# Shaping a nanobody interface against a ubiquitin-like protein

The target was a ubiquitin-like domain-containing protein from Blepharisma stoltei, possibly a single domain of it. The site was a largely helical surface bordered by a strand and loops.

Target sequence: MRITIEPERTLGIEAISVDPNYDDTIENVMCLISLKITTVSSSELELIYNGRLLPLSTTLDKQNIREGHTLQLKRRRTSCCTLL

Starting nanobody (VHH) sequence: QVQLQESGGGVVGPGGSLRLACAFSGRISDFRLLAWFRQTPGEERDFVAAIMASSSSTSYGDFVEGRFTITRDNAKNTVNLQMNFLKPEDTADYYCAAVRPRNPGSFEYYWGQGTQVTVSS

Modelled complex:
Amino acid sequence: MRITIEPERTLGIEAISVDPNYDDTIENVMCLISLKITTVSSSELELIYNGRLLPLSTTLDKQNIREGHTLQLKRRRTSCCTLL
Amino acid sequence: QVQLQESGGGVVGPGGSLRLACAFSGRISDFRLLAWFRQTPGEERDFVAAIMASSSSTSYGDFVEGRFTITRDNAKNTVNLQMNFLKPEDTADYYCAAVRPRNPGSFEYYWGQGTQVTVSS
Repeated sequence: MRITIEPERTLGIEAISVDPNYDDTIENVMCLISLKITTVSSSELELIYNGRLLPLSTTLDKQNIREGHTLQLKRRRTSCCTLL
Repeated sequence: QVQLQESGGGVVGPGGSLRLACAFSGRISDFRLLAWFRQTPGEERDFVAAIMASSSSTSYGDFVEGRFTITRDNAKNTVNLQMNFLKPEDTADYYCAAVRPRNPGSFEYYWGQGTQVTVSS
């Protein structure tokens, strides 16, 4: 299936498309994304669908992600270390 | 330890075809995906094509425009890139890569030595 990856504006990268299978994990999708971006490490990123953070171990079909859907790519926001 | 060896590069005219092959010394199943990249002098490596090691999922760089096809042969432990309708802009060193998780969300890349493709009149 084809899905769109829409990065948040602050990442400074353009939307990209990937063609995963329905049973691919979110980590597999992140691997496909890492092939197309060079300016940000995939370890600093997370995927969001319908306002929900997608864990790496779930699959596209378990999240009801289908052909033509869009996932949001955002910088991880778990760190208080940005205040150091 | 994993070793990757590319072959099939060469010189062709515009509109020509080449088939690149990548042979692995390890098992394809030890990796998440297998890929081709290319590089011209003075530029960063550019993504060409990828195939998942355990499924039929593929991905291509936008410049490919349907001209290239990546395939996997698990019996021969190889990954191939069929390149059609070649343009002078496709001239580059082409690298095979194998990719696996290192830590959650990060990936380790293993690279071949590269094979030169030259498209000239």

All structures were modelled, and all effects on binding were computed from them rather than measured. Numbering ran sequentially along each chain, without an antibody scheme. Each variant was made from the running best, initially the starting binder, and its mutations were kept only if the prediction improved.

## CDR3 and the target's helices

The thing to know about p.Phe107Val was that it weakened the predicted interaction. In the binder's CDR3, Phe107 had rested against target Glu27, Met30, Cys31, Ser34 and Ser42. Valine only grazed Cys31, probably because it was too small to span that patch.

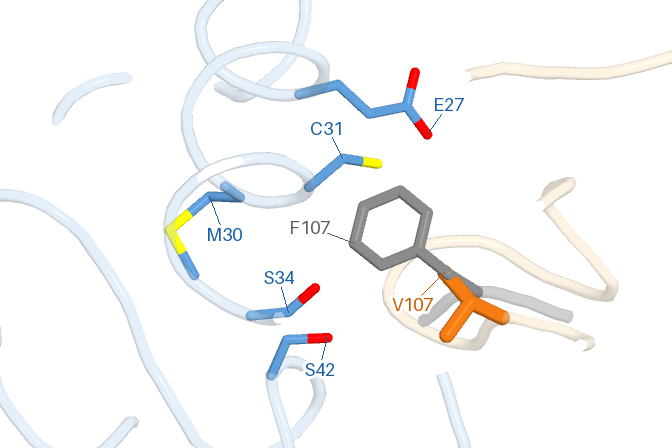
Close-up of p.Phe107Val, with the old side chain gray, the new one orange, and target Glu27, Met30, Cys31, Ser34 and Ser42 blue. These views use one predicted model apiece and draw its polar contacts as dashes; the text follows the consensus of the predictions, so the two can differ.

The predicted effect of p.Gly105Asp with p.Phe107Leu, judged against the running best, was a reduction in binding. The backbone of binder Gly105 had hydrogen-bonded to target Glu27, Ser42 and Ser43. Neither new residue held a lasting contact, and the binder shifted, with CDR2 picking up bonds to target Asp19 and Asp24.

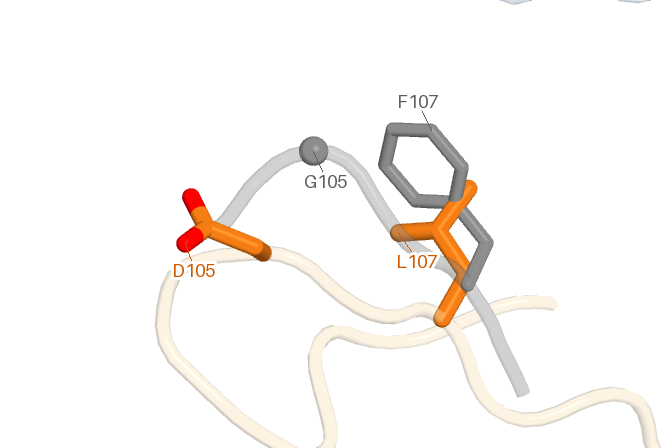
Close-up of p.Gly105Asp and p.Phe107Leu, with the old binder laid onto the new pose.

With p.Phe107Ile, the modelled binder appeared to bind less tightly. Isoleucine merely brushed target Ser34 and Ser42. As with valine, hydrophobicity alone seemed a poor substitute for a broad, flat ring.

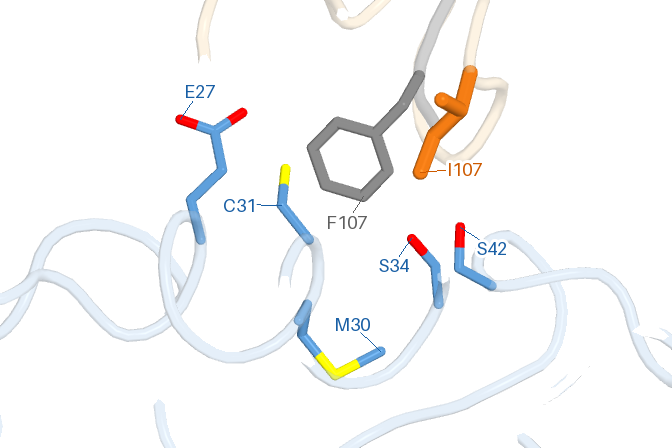
Close-up of p.Phe107Ile with target Glu27, Met30, Cys31, Ser34 and Ser42.

Together, p.Ser59Phe, p.Pro101Arg, p.Pro104Leu and p.Gly105Tyr weakened the predicted interaction. Contacts actually grew: Phe59 in CDR2 met target Val18, Asp19 and Leu32, Arg101 formed a salt bridge with target Glu27, and Leu104 and Tyr105 both reached target Leu56. Binder Arg32 lost its hydrogen bond to target Asn28, but the contacts did not readily explain the decline.

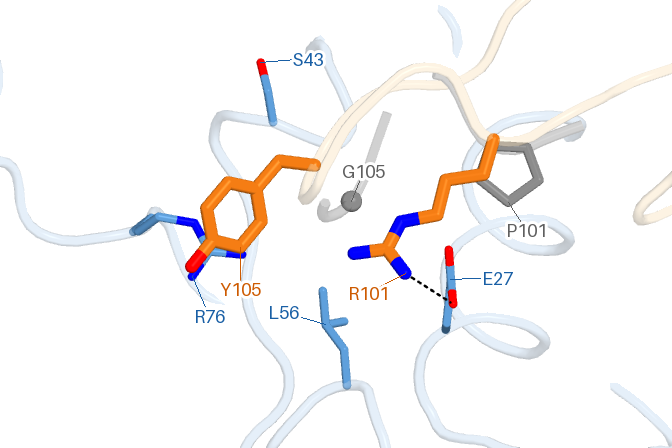
Close-up of p.Gly105Tyr and p.Pro101Arg with target Glu27, Ser43, Leu56 and Arg76.

The computed effect of p.Ser106His with p.Tyr109Glu was a reduction in binding. Binder Tyr109 had hydrogen-bonded to target Ser34 and lain against target Leu35, whereas glutamate only skimmed Ser34. His106 gained contact with target Ser43, but binder Gly105 lost its bonds to target Glu27 and Ser42. Trading a ring for a charge near a hydrophobic leucine plausibly contributed.

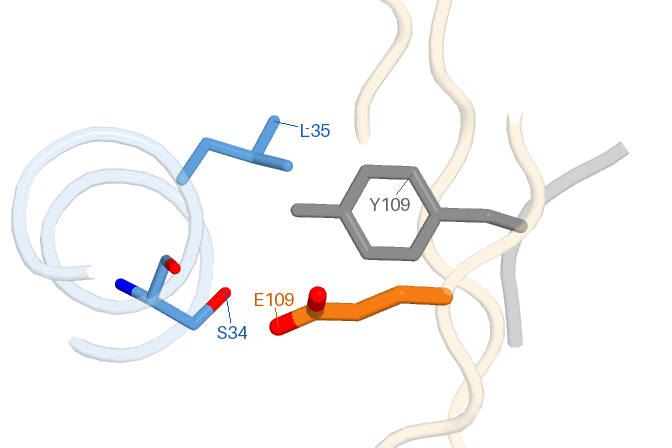
Close-up of p.Tyr109Glu with target Ser34 and Leu35.

With p.Val99Thr and p.Tyr109Trp, the binder was predicted to bind less tightly. Thr99, like valine, hardly reached target Cys31. Trp109 still covered target Leu35 but made no hydrogen bond to target Ser34, hinting that the tyrosine hydroxyl was useful here, although the mutations were not separated.

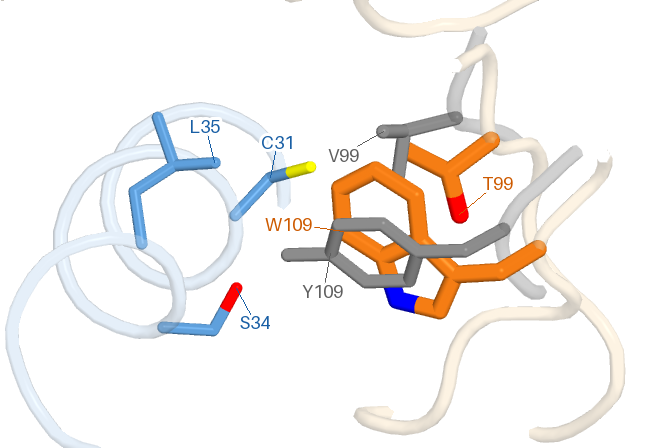
Close-up of p.Tyr109Trp and p.Val99Thr with target Cys31, Ser34 and Leu35.

## CDR1 and its neighboring loops

The combination of p.Arg32Tyr, p.Leu33Phe, p.Ser55Pro and p.Thr58Ile greatly weakened the predicted interaction. In CDR1, Arg32 had made a salt bridge with target Glu27 and a hydrogen bond to target Asn28; tyrosine offered a neutral bond to Glu27 and some packing instead. Phe33 kept leucine's partners, target Cys31 and Leu35, and both CDR2 positions stayed peripheral. Binder Met52 lost contact with target Leu32. Lost charge pairing, added bulk or a stiffer loop could each have mattered.

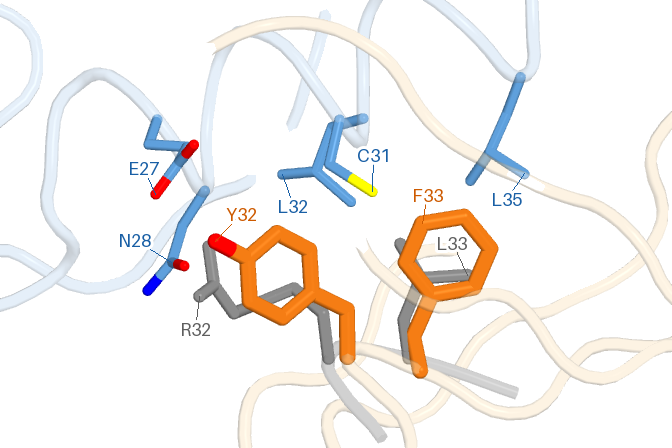
Close-up of p.Arg32Tyr and p.Leu33Phe with target Glu27, Asn28, Cys31, Leu32 and Leu35.

The predicted effect of p.Gly105Ser, judged against the running best, was a reduction in binding. This CDR3 backbone stayed bonded to target Ser42 and Ser43 but let go of target Glu27. Even a small side chain may have hindered a loop shape that glycine adopted easily.

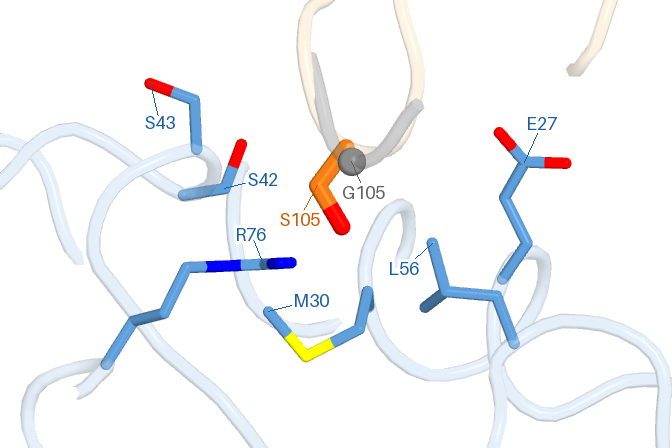
Close-up of p.Gly105Ser with target Glu27, Met30, Ser42, Ser43, Leu56 and Arg76.

With p.Leu33Ser, p.Ser57Ala, p.Gly105Asp and p.Tyr109Phe, the modelled binder appeared to bind less tightly. Ser33 largely withdrew from target Cys31 and Leu35. Hydrogen bonds also disappeared, from binder position 57 to target Asn21 and Asp24, from 105 to target Glu27, and from 109 to target Ser34. New packing elsewhere apparently did not compensate.

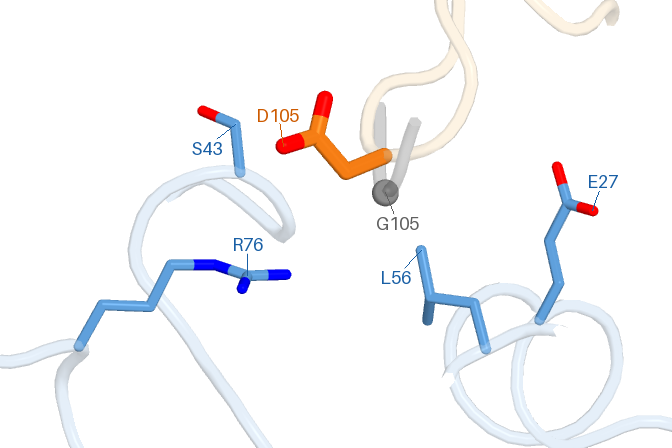
Close-up of p.Gly105Asp with target Glu27, Ser43, Leu56 and Arg76.

The thing to know about p.Ser29Asp was that it strengthened the predicted interaction, giving a new running best. Neither residue at this CDR1 position touched the target consistently. Binder Tyr109 gained a bond to the backbone of target Ser34, while binder Ser57 and Gly105 lost bonds to target Asn21 and Ser43, respectively. These contacts left the gain unexplained.

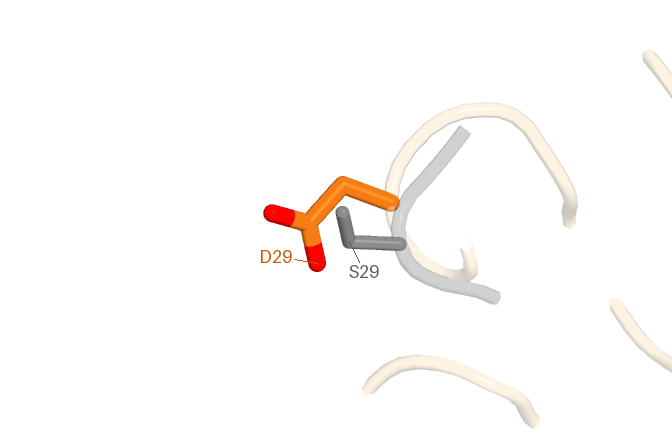
Close-up of p.Ser29Asp, with no target residue near enough to draw.

The computed effect of p.Pro101Val with p.Asn103Ser was an improvement in binding, and both were carried forward. In CDR3, Val101 settled against target Glu27, where proline had made no stable contact, while position 103 still only grazed that glutamate. The added packing or a more relaxed loop may have helped.

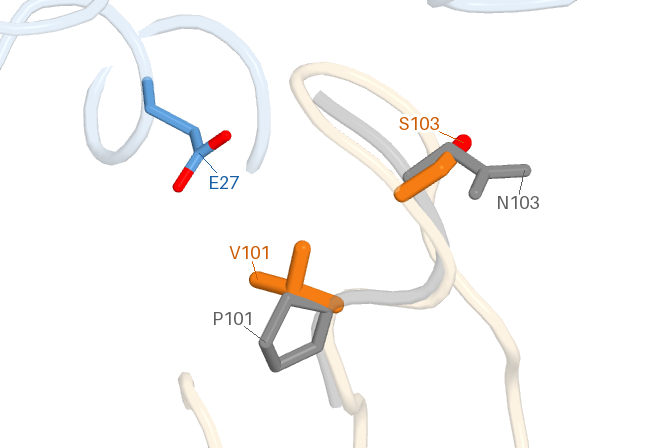
Close-up of p.Pro101Val and p.Asn103Ser with target Glu27.

## The CDR2 and CDR3 flanks

With p.Arg32Leu, p.Met52Ile, p.Ala53Leu and p.Ser57Gly, the binder was predicted to bind more tightly, and this variant became the running best. Binder Leu32 gave up arginine's polar links to target Glu27 and Asn28 but stayed against target Cys31. Ile52 retained contact with target Asn28 and Leu32, and Leu53 had no regular partner. Gly57 lost serine's bond to target Asp24, yet binder Ser55 now bonded to target Asn21 and Asp24, and binder Thr58 paired backbones with target Asp19. CDR2 seemed to have seated better along the target's strand and loop.

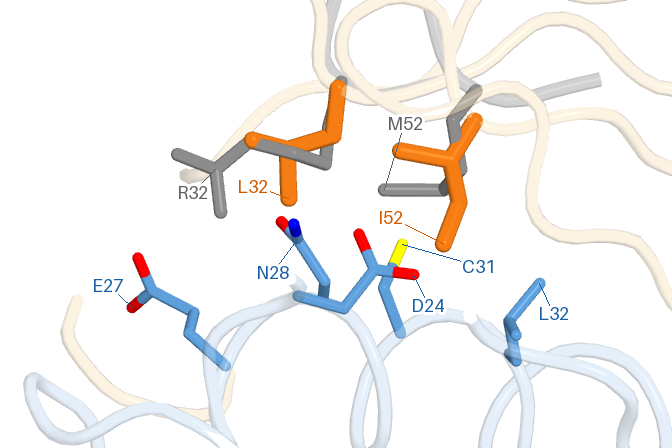
Close-up of p.Arg32Leu and p.Met52Ile with target Asp24, Glu27, Asn28, Cys31 and Leu32.

Pairing p.Ile52Leu with p.Phe107Arg weakened the predicted interaction. Leu52 kept isoleucine's partners, while Arg107 exchanged the ring's broad packing for a hydrogen bond to target Ser34. Binder Leu33 and Val99 also parted from target Cys31, and framework Phe37 from target Leu35, suggesting a looser hydrophobic center.

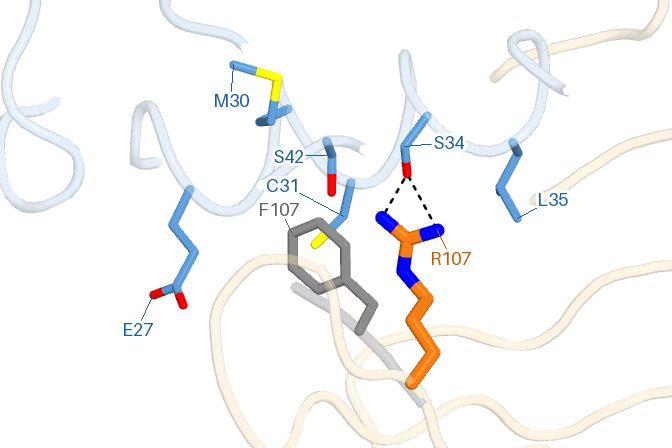
Close-up of p.Phe107Arg with target Glu27, Met30, Cys31, Ser34, Leu35 and Ser42.

The predicted effect of p.Leu33Trp, p.Ser56Arg, p.Gly57Asp and p.Gly105Ile was a large reduction in binding. The variant could not be placed reliably on the target, so its contacts were unknown. Enlarging binder Leu33, which had lain against target Cys31 and Leu35, while replacing both glycines may have spoiled the fit.

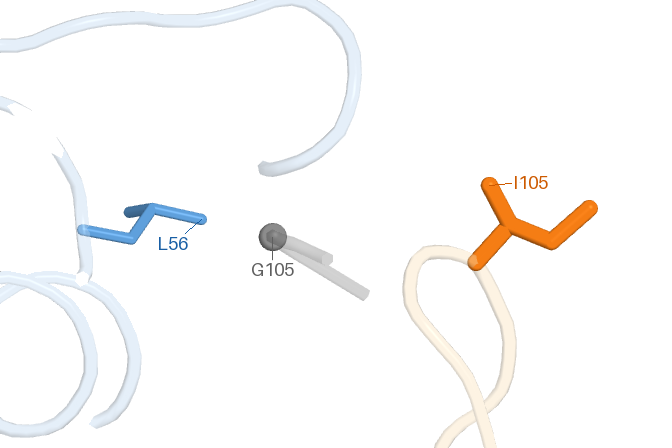
Close-up of p.Gly105Ile with target Leu56, the variant laid onto the earlier design's pose.

With p.Ile52Tyr, the modelled binder appeared to bind far less tightly. Tyrosine still met target Asn28 and Leu32 and added a bond to the Asn28 backbone, and CDR3 regained some contacts. However, binder Ser55 lost its bond to target Asp24, and binder Ser59 left target Leu32. The large ring probably disturbed the seating of CDR2.

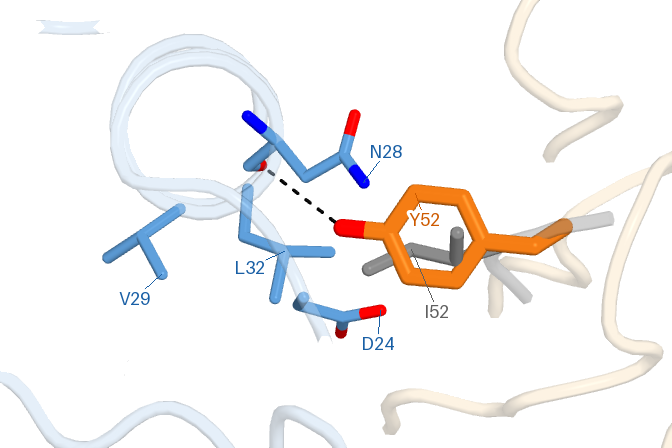
Close-up of p.Ile52Tyr with target Asp24, Asn28, Val29 and Leu32.

Together, p.Ser54Thr, p.Gly57Asn, p.Gly105Asn and p.Ser106Tyr greatly weakened the predicted interaction. Thr54 stayed clear of the target, but Asn57 bonded to target Asp19, Asn105 reached target Met30, Leu45 and Leu56, and Tyr106 leaned on target Ser43. Meanwhile binder Ile52 left target Asn28, and binder Ser55 lost its bonds to target Asn21 and Asp24. Those CDR2 losses may have outweighed the additions.

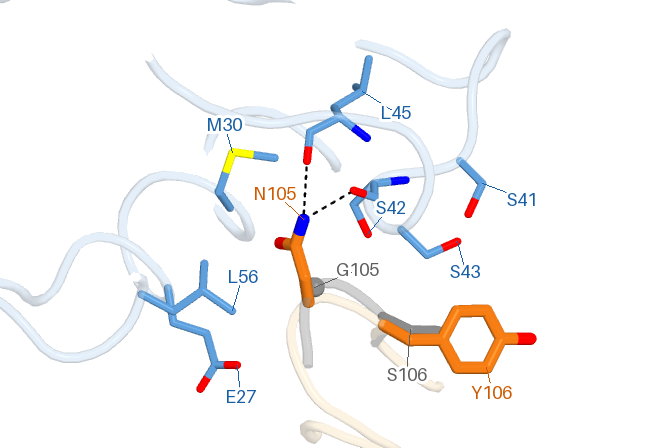
Close-up of p.Gly105Asn and p.Ser106Tyr with target residues including Met30, Ser42, Ser43, Leu45 and Leu56.

The computed effect of p.Gly57Ser, judged against the running best, was a reduction in binding. The restored serine touched target Pro20 and Asn21 and bonded to target Asp24. In exchange, binder Thr58 lost its backbone bond to target Asp19, binder Ser59 left target Leu32, and framework Asp62 lost a salt bridge with target Lys36. This reversal isolated glycine's value in this background, likely as room for its neighbors to approach.

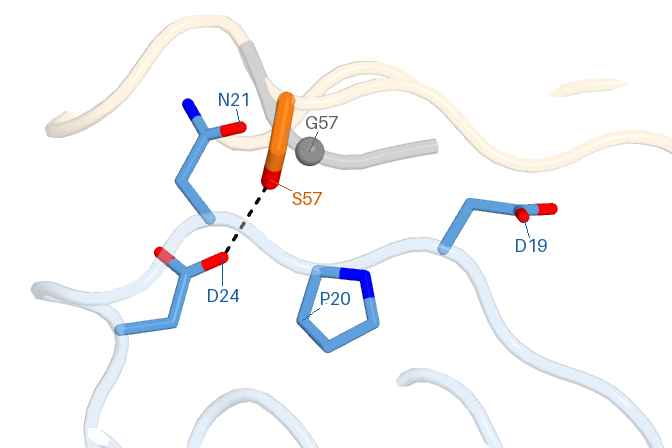
Close-up of p.Gly57Ser with target Asp19, Pro20, Asn21 and Asp24.

With p.Ser55Gln and p.Thr58Pro, the binder was predicted to bind far less tightly. Both positions disengaged, giving up target Asn21, Asp24 and Asp19, and framework Tyr60 and Asp62 released target Lys36. Glutamine may have been too long, while proline, rigid and lacking a backbone NH, may have prevented pairing with the strand.

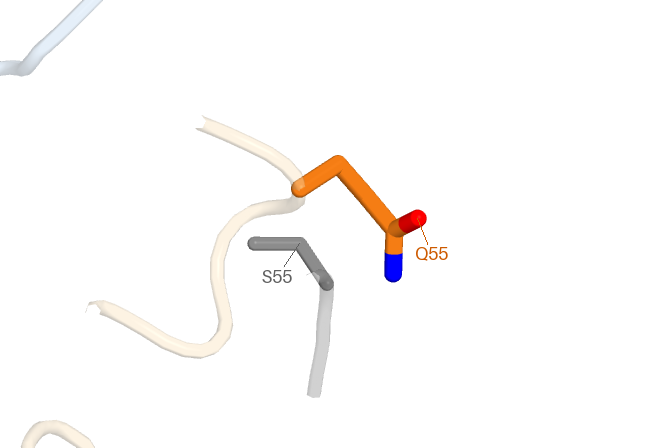
Close-up of p.Ser55Gln, with the old binder laid onto the new pose.

## The whole interface

The overall best design carried p.Ser29Asp, p.Arg32Leu, p.Met52Ile, p.Ala53Leu, p.Ser57Gly, p.Pro101Val and p.Asn103Ser. Its predicted binding was far better than that of the start, and its interface was modelled with confidence.

Final sequence: QVQLQESGGGVVGPGGSLRLACAFSGRIDDFLLLAWFRQTPGEERDFVAAIILSSSGTSYGDFVEGRFTITRDNAKNTVNLQMNFLKPEDTADYYCAAVRVRSPGSFEYYWGQGTQVTVSS

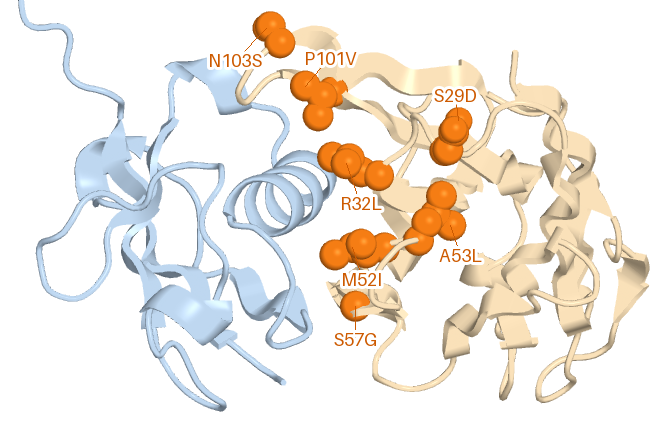
The final complex, with the target pale blue, the binder pale orange and side chains that differ from the start as orange spheres.

The predictions favored a hydrophobic cover over target Cys31 and Leu35, supplied by binder Leu32, Leu33, Phe37, Phe47, Val99 and Tyr109, with Val101 against target Glu27. At binder position 107, they preferred phenylalanine's ring to smaller aliphatic side chains.

On the flanks, they favored compact residues and backbone bonds. Binder Gly105 held target Ser42 and Ser43, while a medium-sized hydrophobic residue at 52 and glycine at 57 accompanied the bonds from Ser55 and Thr58 to target Asn21, Asp24 and Asp19. Framework Tyr60 and Asp62 engaged target Lys36.

The predictions disfavored tyrosine at binder position 52 and every variant that replaced Leu33, Ser55, Thr58, Gly105 or Tyr109, although among these only Gly105 was changed alone. Extra contacts from larger side chains tended not to help when existing hydrogen bonds were lost along the way.